The target is an SRPBCC family protein from Actinomycetes, and the sequence used here may be one domain of it. The binder is a minibinder of 92 residues, and its sequence is changed step by step while the target stays fixed.

The target has the sequence MKIANEFTVSAPIEQAWSRLCDLEQMIPLMPGAQLIGHEGDEYLGKVKVKVGPVTSEFSGKVHFVEQDRNQHRAVFDAKGKEARGTGNAAATVAAQLHEVGERTRVTVDTDLKIVGKLAQFGSGMLQQVSEKLLGQFVDSLEAELAAQSSESPQGTQGI

The starting design has the sequence SFLHFFYLILKIIIAMEKVLDAADSDGGDSEEKKREVREAIKDLYEELKKTMSDEQARDILEFIAERLKNAVADSPDLQKFLEEILKELLKQ

A model of the two together, with the target as the first chain:
């Protein structure tokens, strides 16, 4: 199942690239996510997803398949297993950045490996839902990418 | 946060799985599966409201629920149940 998204951020391309590739800072921003650690470009994490009275916990890893600073292209593989179930999920995320004046255009192509049971909904449902949702988050992402130099935690908090 | 988008996608996937599980139920655990569907849709709606206006959250929930109903067209009981969940969640 494939999802394609495109948006523009008000940040220079090197700033957007640096933030996009900093998975150590980006991963904990996801609700329910915990970064366990990393070895090189392989990041280990857990994501707790509450659905009603049940919490699904996914243990997984994310690694760069491609990280090309010259072309500003990054490809991530993400794999996860549900801790106590038989479910597993995989995704390949390809991000491409283009310089547009002082701004950056970002294209994100996601290939989700979903087990056949969900195929009953058809391949288009998740695409339609993701497109409808993305519009709500584009402004939030723009703010995160544009505010990196002012919000970077370089010093000690609580001083 | 943009990463909240992916979290919502995961919740939607889980809700879809719960609906399919309820549709595959042979009646022995049908009420438990329906309760799981109700809670999954409720949790999804509450999460949507954290990240957008109530009007936008309502619009997206209705969009998702319509697709869920279409996927279980062979189960009129489950379709009616999904309609009841929507009425409950969207009343003030």
């Amino acid at each position: 199942m494939k999802i394609a998204n495109e948006f523009t951020v008000s940040a220079p391309i090197e700033q957007a690239w640096s933030r996009l590739c900093d998975l150590e800072q980006m991963i904990p921003l996801m609700p329910g996510a915990q970064l366990i650690g990393h070895e090189g470009d392989e990041y280990l994490g857990k994501v707790k997803v509450k659905v009603g009275p049940v919490t699904s916990e996914f243990s997984g890893k994310v690694h760069f398949v491609e990280q090309d600073r010259n072309q500003h292209r990054a490809v991530f593989d993400a794999k996860g297993k549900e801790a106590r179930g038989t479910g597993n999920a995989a995704a390949t995320v390809a991000a491409q950045l283009h310089e547009v004046g002082e701004r950056t255009r970002v294209t994100v192509d996601t290939d989700l490996k979903i087990v056949g049971k969900l195929a009953q909904f058809g391949s288009g449902m998740l695409q339609q839902v993701s497109e409808k949702l993305l519009g709500q988050f584009v402004d939030s992402l723009e703010a995160e990418l544009a505010a990196q130099s002012s919000e970077s935690p370089q010093g000690t908090q609580g001083i | 946060s943009f990463l909240h988008f992916f979290y919502l996608i995961l919740k939607i996937i889980i809700a879809m799985e719960k609906v399919l599980d309820a549709a595959d139920s042979d009646g022995g655990d049908s009420e438990e599966k329906k309760r799981e569907v109700r809670e999954a849709i409720k949790d999804l709606y509450e999460e949507l409201k954290k990240t957008m206006s109530d009007e936008q959250a309502r619009d997206i929930l209705e969009f998702i629920a319509e697709r869920l109903k279409n996927a279980v067209a062979d189960s009129p009981d489950l379709q009616k149940f999904l309609e009841e969940i929507l009425k409950e969640l969207l009343k003030q």

In the starting design, three binder helices cover a largely nonpolar surface on the target. The first helix makes the most contacts. Near its beginning, F2, L3 and F5 sit among the target's F7, M26, L29, M30, L133, L134 and F137; further along, I14 meets V49 and V51, and M16 and L20 reach L118 and F121. The second helix touches the loop around G52 and P53, mainly through E39 and D43. The third lies along the target's helical segment from F121 to Q136, where F63, I64 and L68 supply nonpolar contacts, R67 hydrogen-bonds to Q128, and D59 forms a salt bridge with K132. Structures and outcomes alike are computed, so every effect on binding described here is at best a reasonable estimate and not a measurement.

The first variant carries a single substitution in the first helix, E17Y. Once it is considered, binding to the target is expected to stay level with the starting design, which remains the current lead. E17 rests against the target's L118, and Y17 keeps that contact. The glutamate's charge has no partner on the target in this design, which may be why its loss costs little.

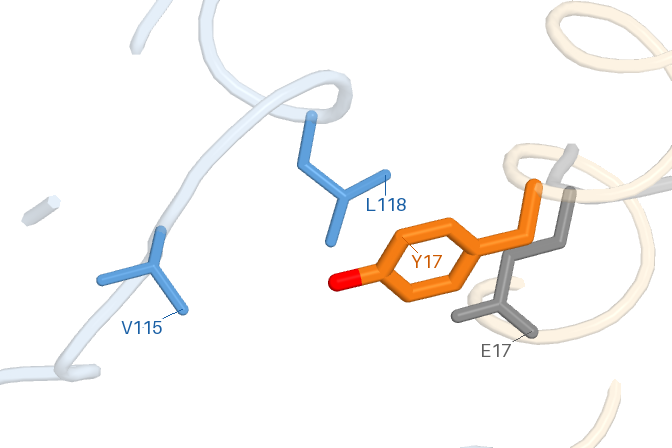
Close-up of E17Y, with the old side chain in gray, the new one in orange and the target's V115 and L118 in blue. The close-ups each come from a single predicted structure, whose polar contacts are dashed; the text counts only contacts that most of the models share.

The next variant is F5S, near the start of the first helix. Its predicted affinity for the target is plainly lower, and the lead is unchanged. F5 lies against the target's S130, L133, L134 and F137, whereas the position of S5 is too uncertain in the model for any contact to be assigned. Serine is small and polar, so it probably cannot replace the nonpolar surface that the phenylalanine offers.

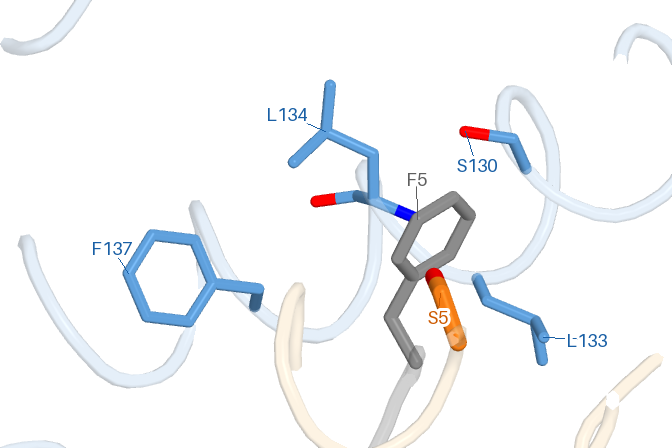
Close-up of F5S, with the target's S130, L133, L134 and F137.

Two substitutions are then made together, F2W in the first helix and L68W in the third. Relative to the current lead, F2W+L68W is predicted to be an equivalent binder of the target, and it is not carried forward. W2 keeps the contacts of F2 with the target's F7 and L141, but exchanges L134 for L20 and M26. W68 touches F121 and M125, as L68 does. Both sites remain nonpolar, which is consistent with a level result, although the separate effects of the two substitutions are unknown.

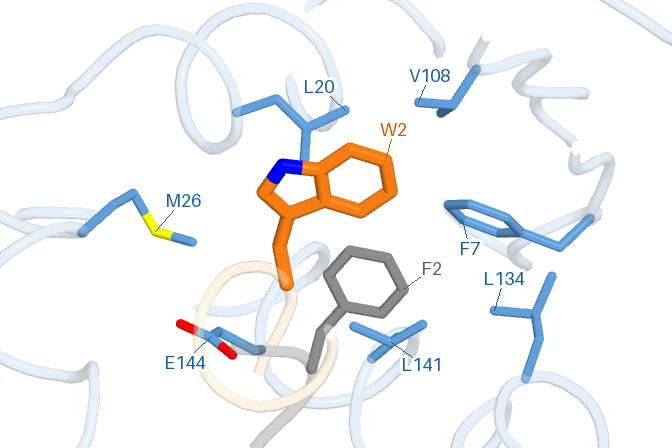
Close-up of F2W, with the target's F7, L20, M26, V108, L134, L141 and E144.

A single change follows in the middle of the first helix: I13M. The predicted outcome for binding is no change, and the starting design is still the lead. I13 contacts the target's L126, while M13 contacts L118 instead. Nearby, L10 and I14 gain contact with F58, but E17 comes close to the target's E82, which has the same charge. The added nonpolar contact and this repulsion may roughly cancel.

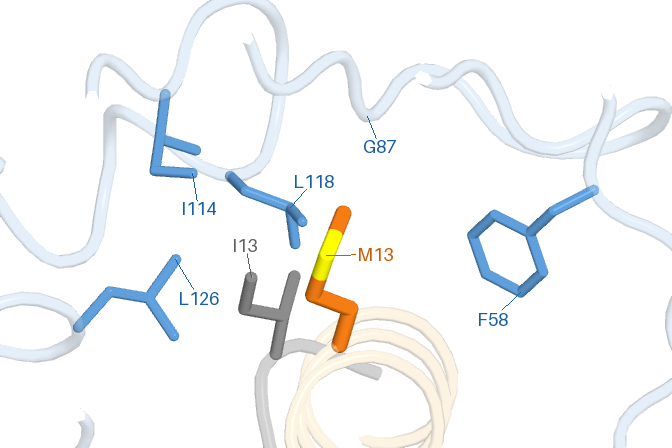
Close-up of I13M, with the target's F58, G87, I114, L118 and L126.

The following variant combines L20Q, late in the first helix, with D43G in the second. Its binding is expected to stay level with the current lead, which is retained. L20 lies against the target's K117, L118, Q120 and F121. Q20 keeps K117 and Q120 and adds a hydrogen bond to Q120, but loses the two nonpolar neighbors. D43 touches V51 and hydrogen-bonds to the backbone of G52; G43, with no side chain, has no steady contact. The new hydrogen bond may offset part of what is lost, but the pair does not show how much each substitution contributes.

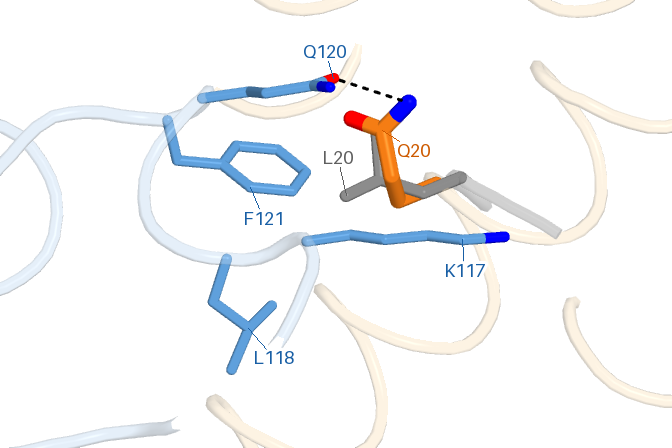
Close-up of L20Q, with the target's K117, L118, Q120 and F121.

In the third helix, the substitution F63W is tested alone. The variant's affinity for the target is predicted to decrease, and the lead stays as it is. F63 sits against the target's Q128, V129 and K132. The model does not place W63 with enough certainty to assign it any contacts. Tryptophan is also aromatic but larger, so the likeliest difficulty is lack of room.

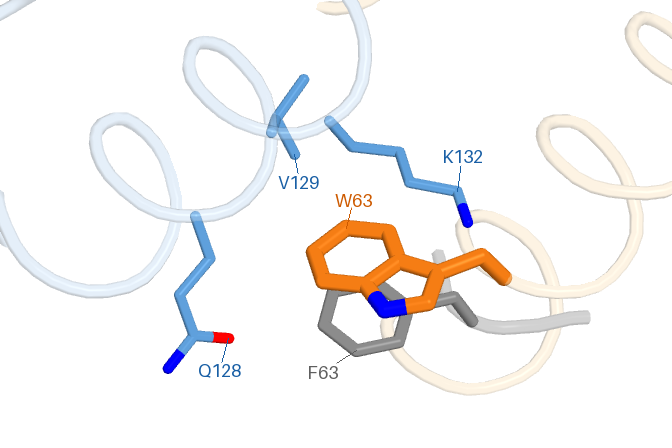
Close-up of F63W, with the target's Q128, V129 and K132.

Attention returns to the first helix with H4N. Relative to the current lead, H4N is predicted to make the binder a better binder of the target, so N4 is carried forward. H4 and N4 touch the same target residues, P31 and F137. Elsewhere, E17 gains a hydrogen bond to the backbone of K117, while D21 loses its salt bridge with that lysine. The contacts at position 4 therefore do not explain the gain; the smaller asparagine may simply fit more easily.

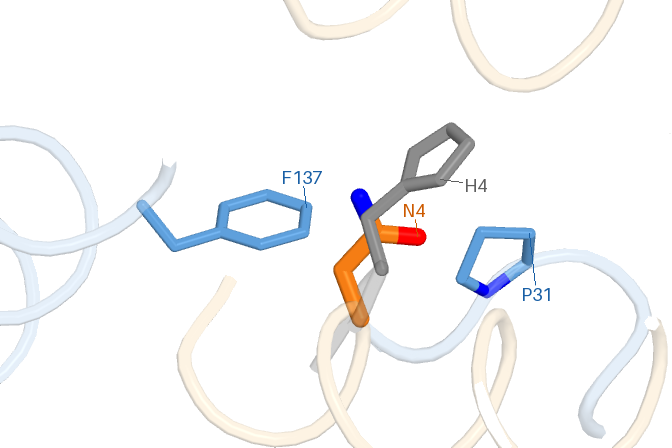
Close-up of H4N, with the target's P31 and F137.

On this new lead, position 5 is changed again, now by F5Y. The predicted outcome for binding is a decline, and the substitution is dropped. Y5 keeps every contact of F5, with S130, L133, L134 and F137, and its side chain adds a hydrogen bond to the backbone of S130. The local contacts thus give no clear reason for the decline. One possibility is that the added hydroxyl group is poorly suited to such nonpolar surroundings.

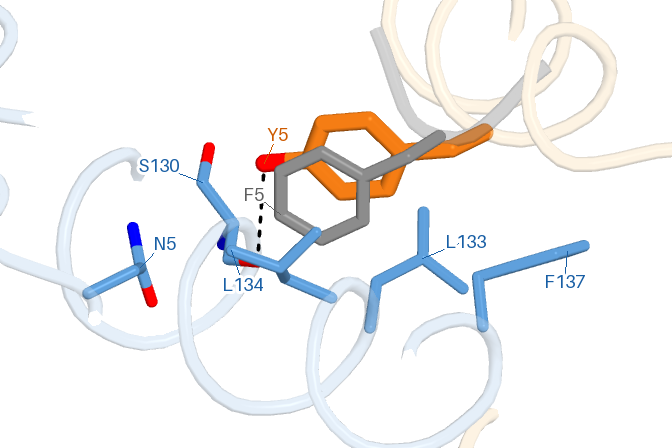
Close-up of F5Y, with the target's N5, S130, L133, L134 and F137.

The next variant places two methionines in the first helix, L3M+K11M. Its binding is expected to increase relative to the current lead, and both substitutions are kept. L3 touches the target's M26, I27 and M30; M3 retains the two methionines and exchanges I27 for L29. K11 hydrogen-bonds to the backbone of K50, whereas M11 gives up that bond and rests against V51. Replacing a charged side chain with a nonpolar one beside a valine may help, but the gain belongs to the pair and cannot be assigned to either member.

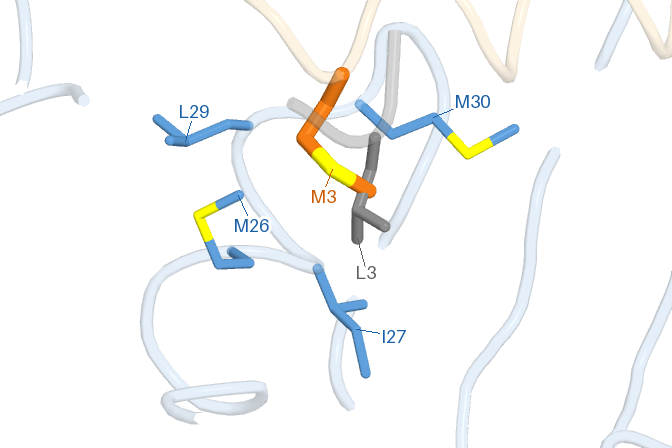
Close-up of L3M, with the target's M26, I27, L29 and M30.

E36D in the second helix is next combined with F63M in the third. The affinity of the E36D+F63M variant is predicted to be maintained, and the lead does not change. D36 still touches the target's P53, and M63 still touches Q128, V129 and K132. The salt bridge between the binder's D59 and K132 is no longer present. Methionine is nonpolar and flexible, which may let it cover the surface that the phenylalanine covers.

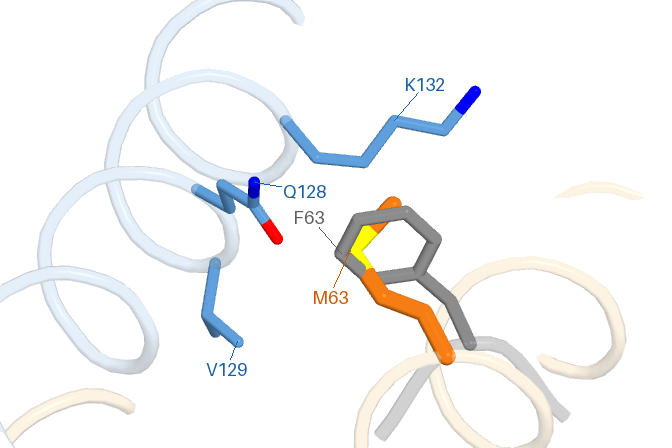
Close-up of F63M, with the target's Q128, V129 and K132.

Position 63 changes again in the following variant, M16F+F63V, together with a site in the first helix. Relative to the current lead, the pair is predicted to make the binder a poorer binder of the target, and it is rejected. M16 contacts the target's L118, F121, M125 and L126, but F16 keeps only M125. V63 retains Q128 and K132 and loses V129. L68 also loses its contacts with F121 and M125. The rigid ring at position 16 and the short side chain at position 63 may both cover the surface less well, though their shares cannot be separated.

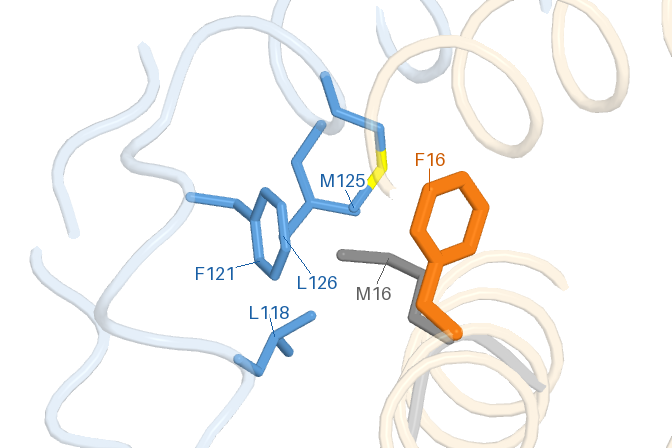
Close-up of M16F, with the target's L118, F121, M125 and L126.

Two nonpolar residues are then replaced by more polar ones: I9K in the first helix and F63H in the third. The predicted outcome for binding is a decline, and neither substitution is kept. I9 rests against the target's S130, while K9 makes only marginal contact with S130 and L133. H63 keeps K132 but loses Q128 and V129. Less nonpolar surface is offered at both sites, which probably contributes, but the variant does not show which site matters more.

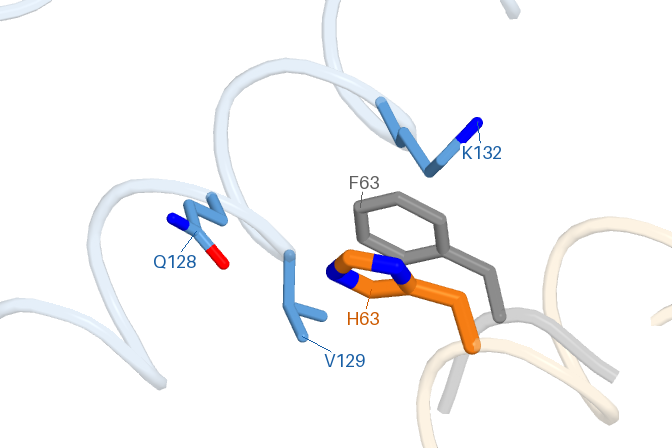
Close-up of F63H, with the target's Q128, V129 and K132.

The next pair is E36Q in the second helix and A71L near the end of the third. With E36Q+A71L, binding is expected to increase relative to the current lead, and both are carried forward. Q36 touches P53 just as E36 does. L71 contacts F121, as A71 does, but with a larger nonpolar side chain. Some neighboring contacts disappear, including those of M16 and L20 with F121 and the salt bridge between D21 and K117. Better coverage of F121 by the leucine is a plausible reason, although neither substitution is tested alone.

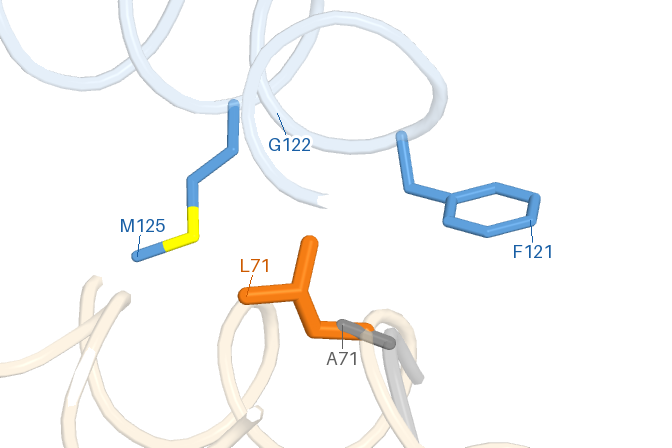
Close-up of A71L, with the target's F121, G122 and M125.

The same end of the third helix is altered by L68R+L71K. The affinity of this variant is predicted to fall by a large margin, and the lead stands. L68 sits against M125 and L71 against F121; the model places neither R68 nor K71 with confidence. Two positive charges are introduced where the target presents nonpolar side chains, and this mismatch probably explains much of the loss, for the pair taken together.

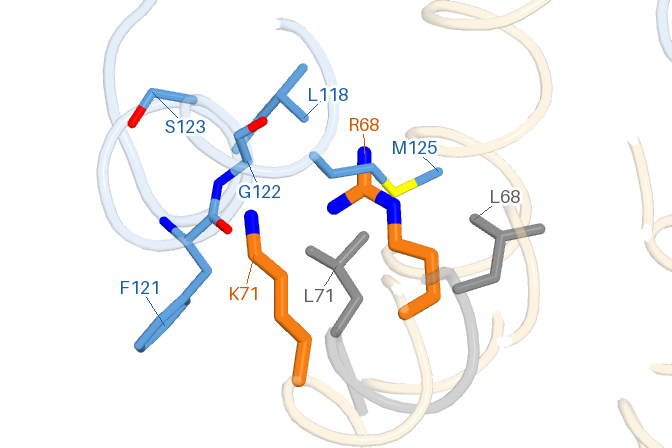
Close-up of L71K and L68R, with the variant laid onto the earlier design's pose and the target's L118, F121, G122, S123 and M125.

M52R, in the loop before the third helix, is next joined with L68F. Relative to the current lead, M52R+L68F is predicted to make a much poorer binder of the target, and it is set aside. M52 touches Q136 and F137. R52 hydrogen-bonds to Q136 but loses F137, and F68 keeps the contact with M125. Exchanging a nonpolar side chain for a charged one beside F137 may be part of the cause, but the contacts do not account for so large a drop.

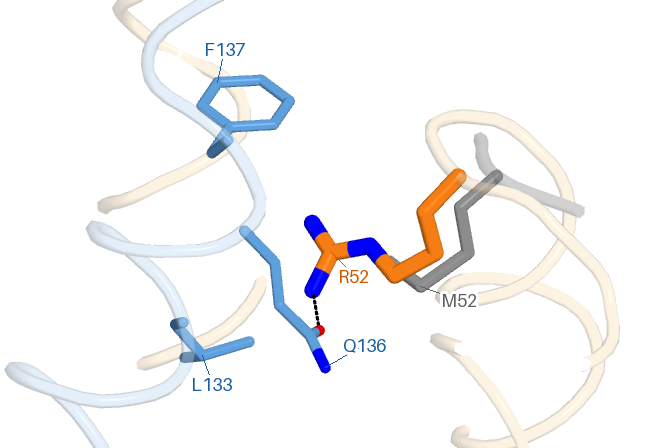
Close-up of M52R, with the target's L133, Q136 and F137.

The last variant changes one residue in the third helix, R67N. The predicted outcome for binding is a steep decline, and the lead is retained. R67 touches M125 and hydrogen-bonds to Q128. N67 still reaches M125, but the hydrogen bond is lost, as is the salt bridge between D59 and K132. Asparagine is shorter and uncharged, so it probably cannot do the arginine's work here.

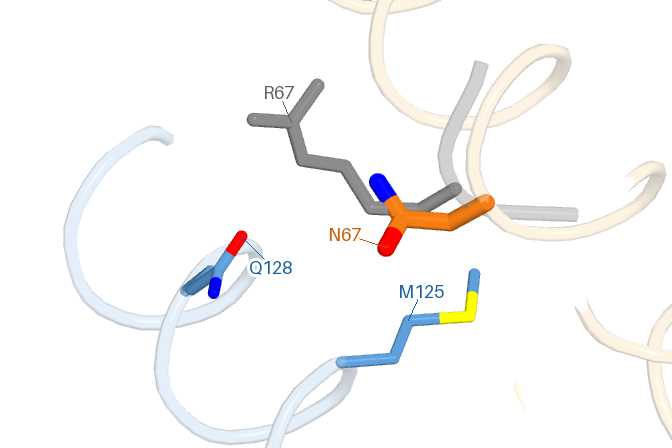
Close-up of R67N, with the target's M125 and Q128.

The best design overall is therefore the one that carries H4N, L3M, K11M, E36Q and A71L, and it is predicted to bind far better than the starting design.

The final design has the sequence SFMNFFYLILMIIIAMEKVLDAADSDGGDSEEKKRQVREAIKDLYEELKKTMSDEQARDILEFIAERLKNLVADSPDLQKFLEEILKELLKQ

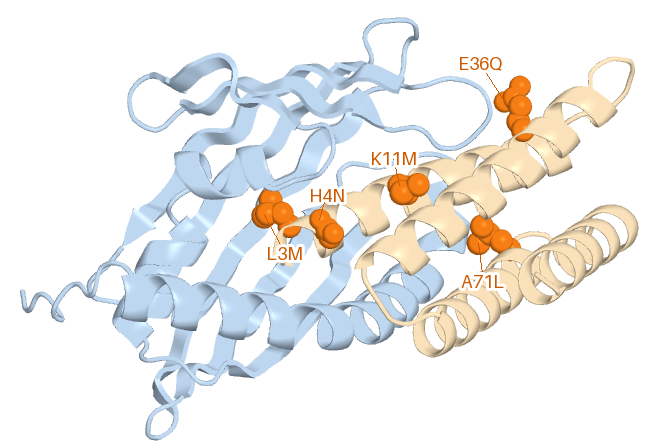
The whole final complex, with the target in pale blue, the binder in pale orange and the side chains that differ from the start as orange spheres.

Taken together, the predictions favor a binder that meets this target with a mostly nonpolar first helix and a third helix that combines nonpolar and polar contacts. Position 5 calls for phenylalanine against L133, L134 and F137, since both serine and tyrosine are predicted to weaken binding there. Methionines at positions 3 and 11 are favored as a pair, beside M26, L29 and M30 and beside V51, and asparagine is favored at position 4.

In the third helix, position 63 suits phenylalanine. Methionine appears tolerated, tryptophan is predicted to be worse, and valine and histidine occur only in pairs that decline. R67 looks important for its hydrogen bond to Q128. Positions 68 and 71 face M125 and F121 and favor nonpolar side chains. Leucine at 71 comes with a predicted gain shared with E36Q, while positive charges at both sites accompany a large predicted loss. An aromatic residue at 68 remains an open question, because tryptophan and phenylalanine appear only in pairs, one level and one much worse.

Other positions seem more forgiving: E17Y and I13M alone, and F2W and L20Q within pairs, are all predicted to leave binding level. What the predictions advise against is charge facing the target's nonpolar helix, loss of the ring at position 5, and loss of the arginine at position 67. Keeping a contact is also no guarantee, as F5Y shows.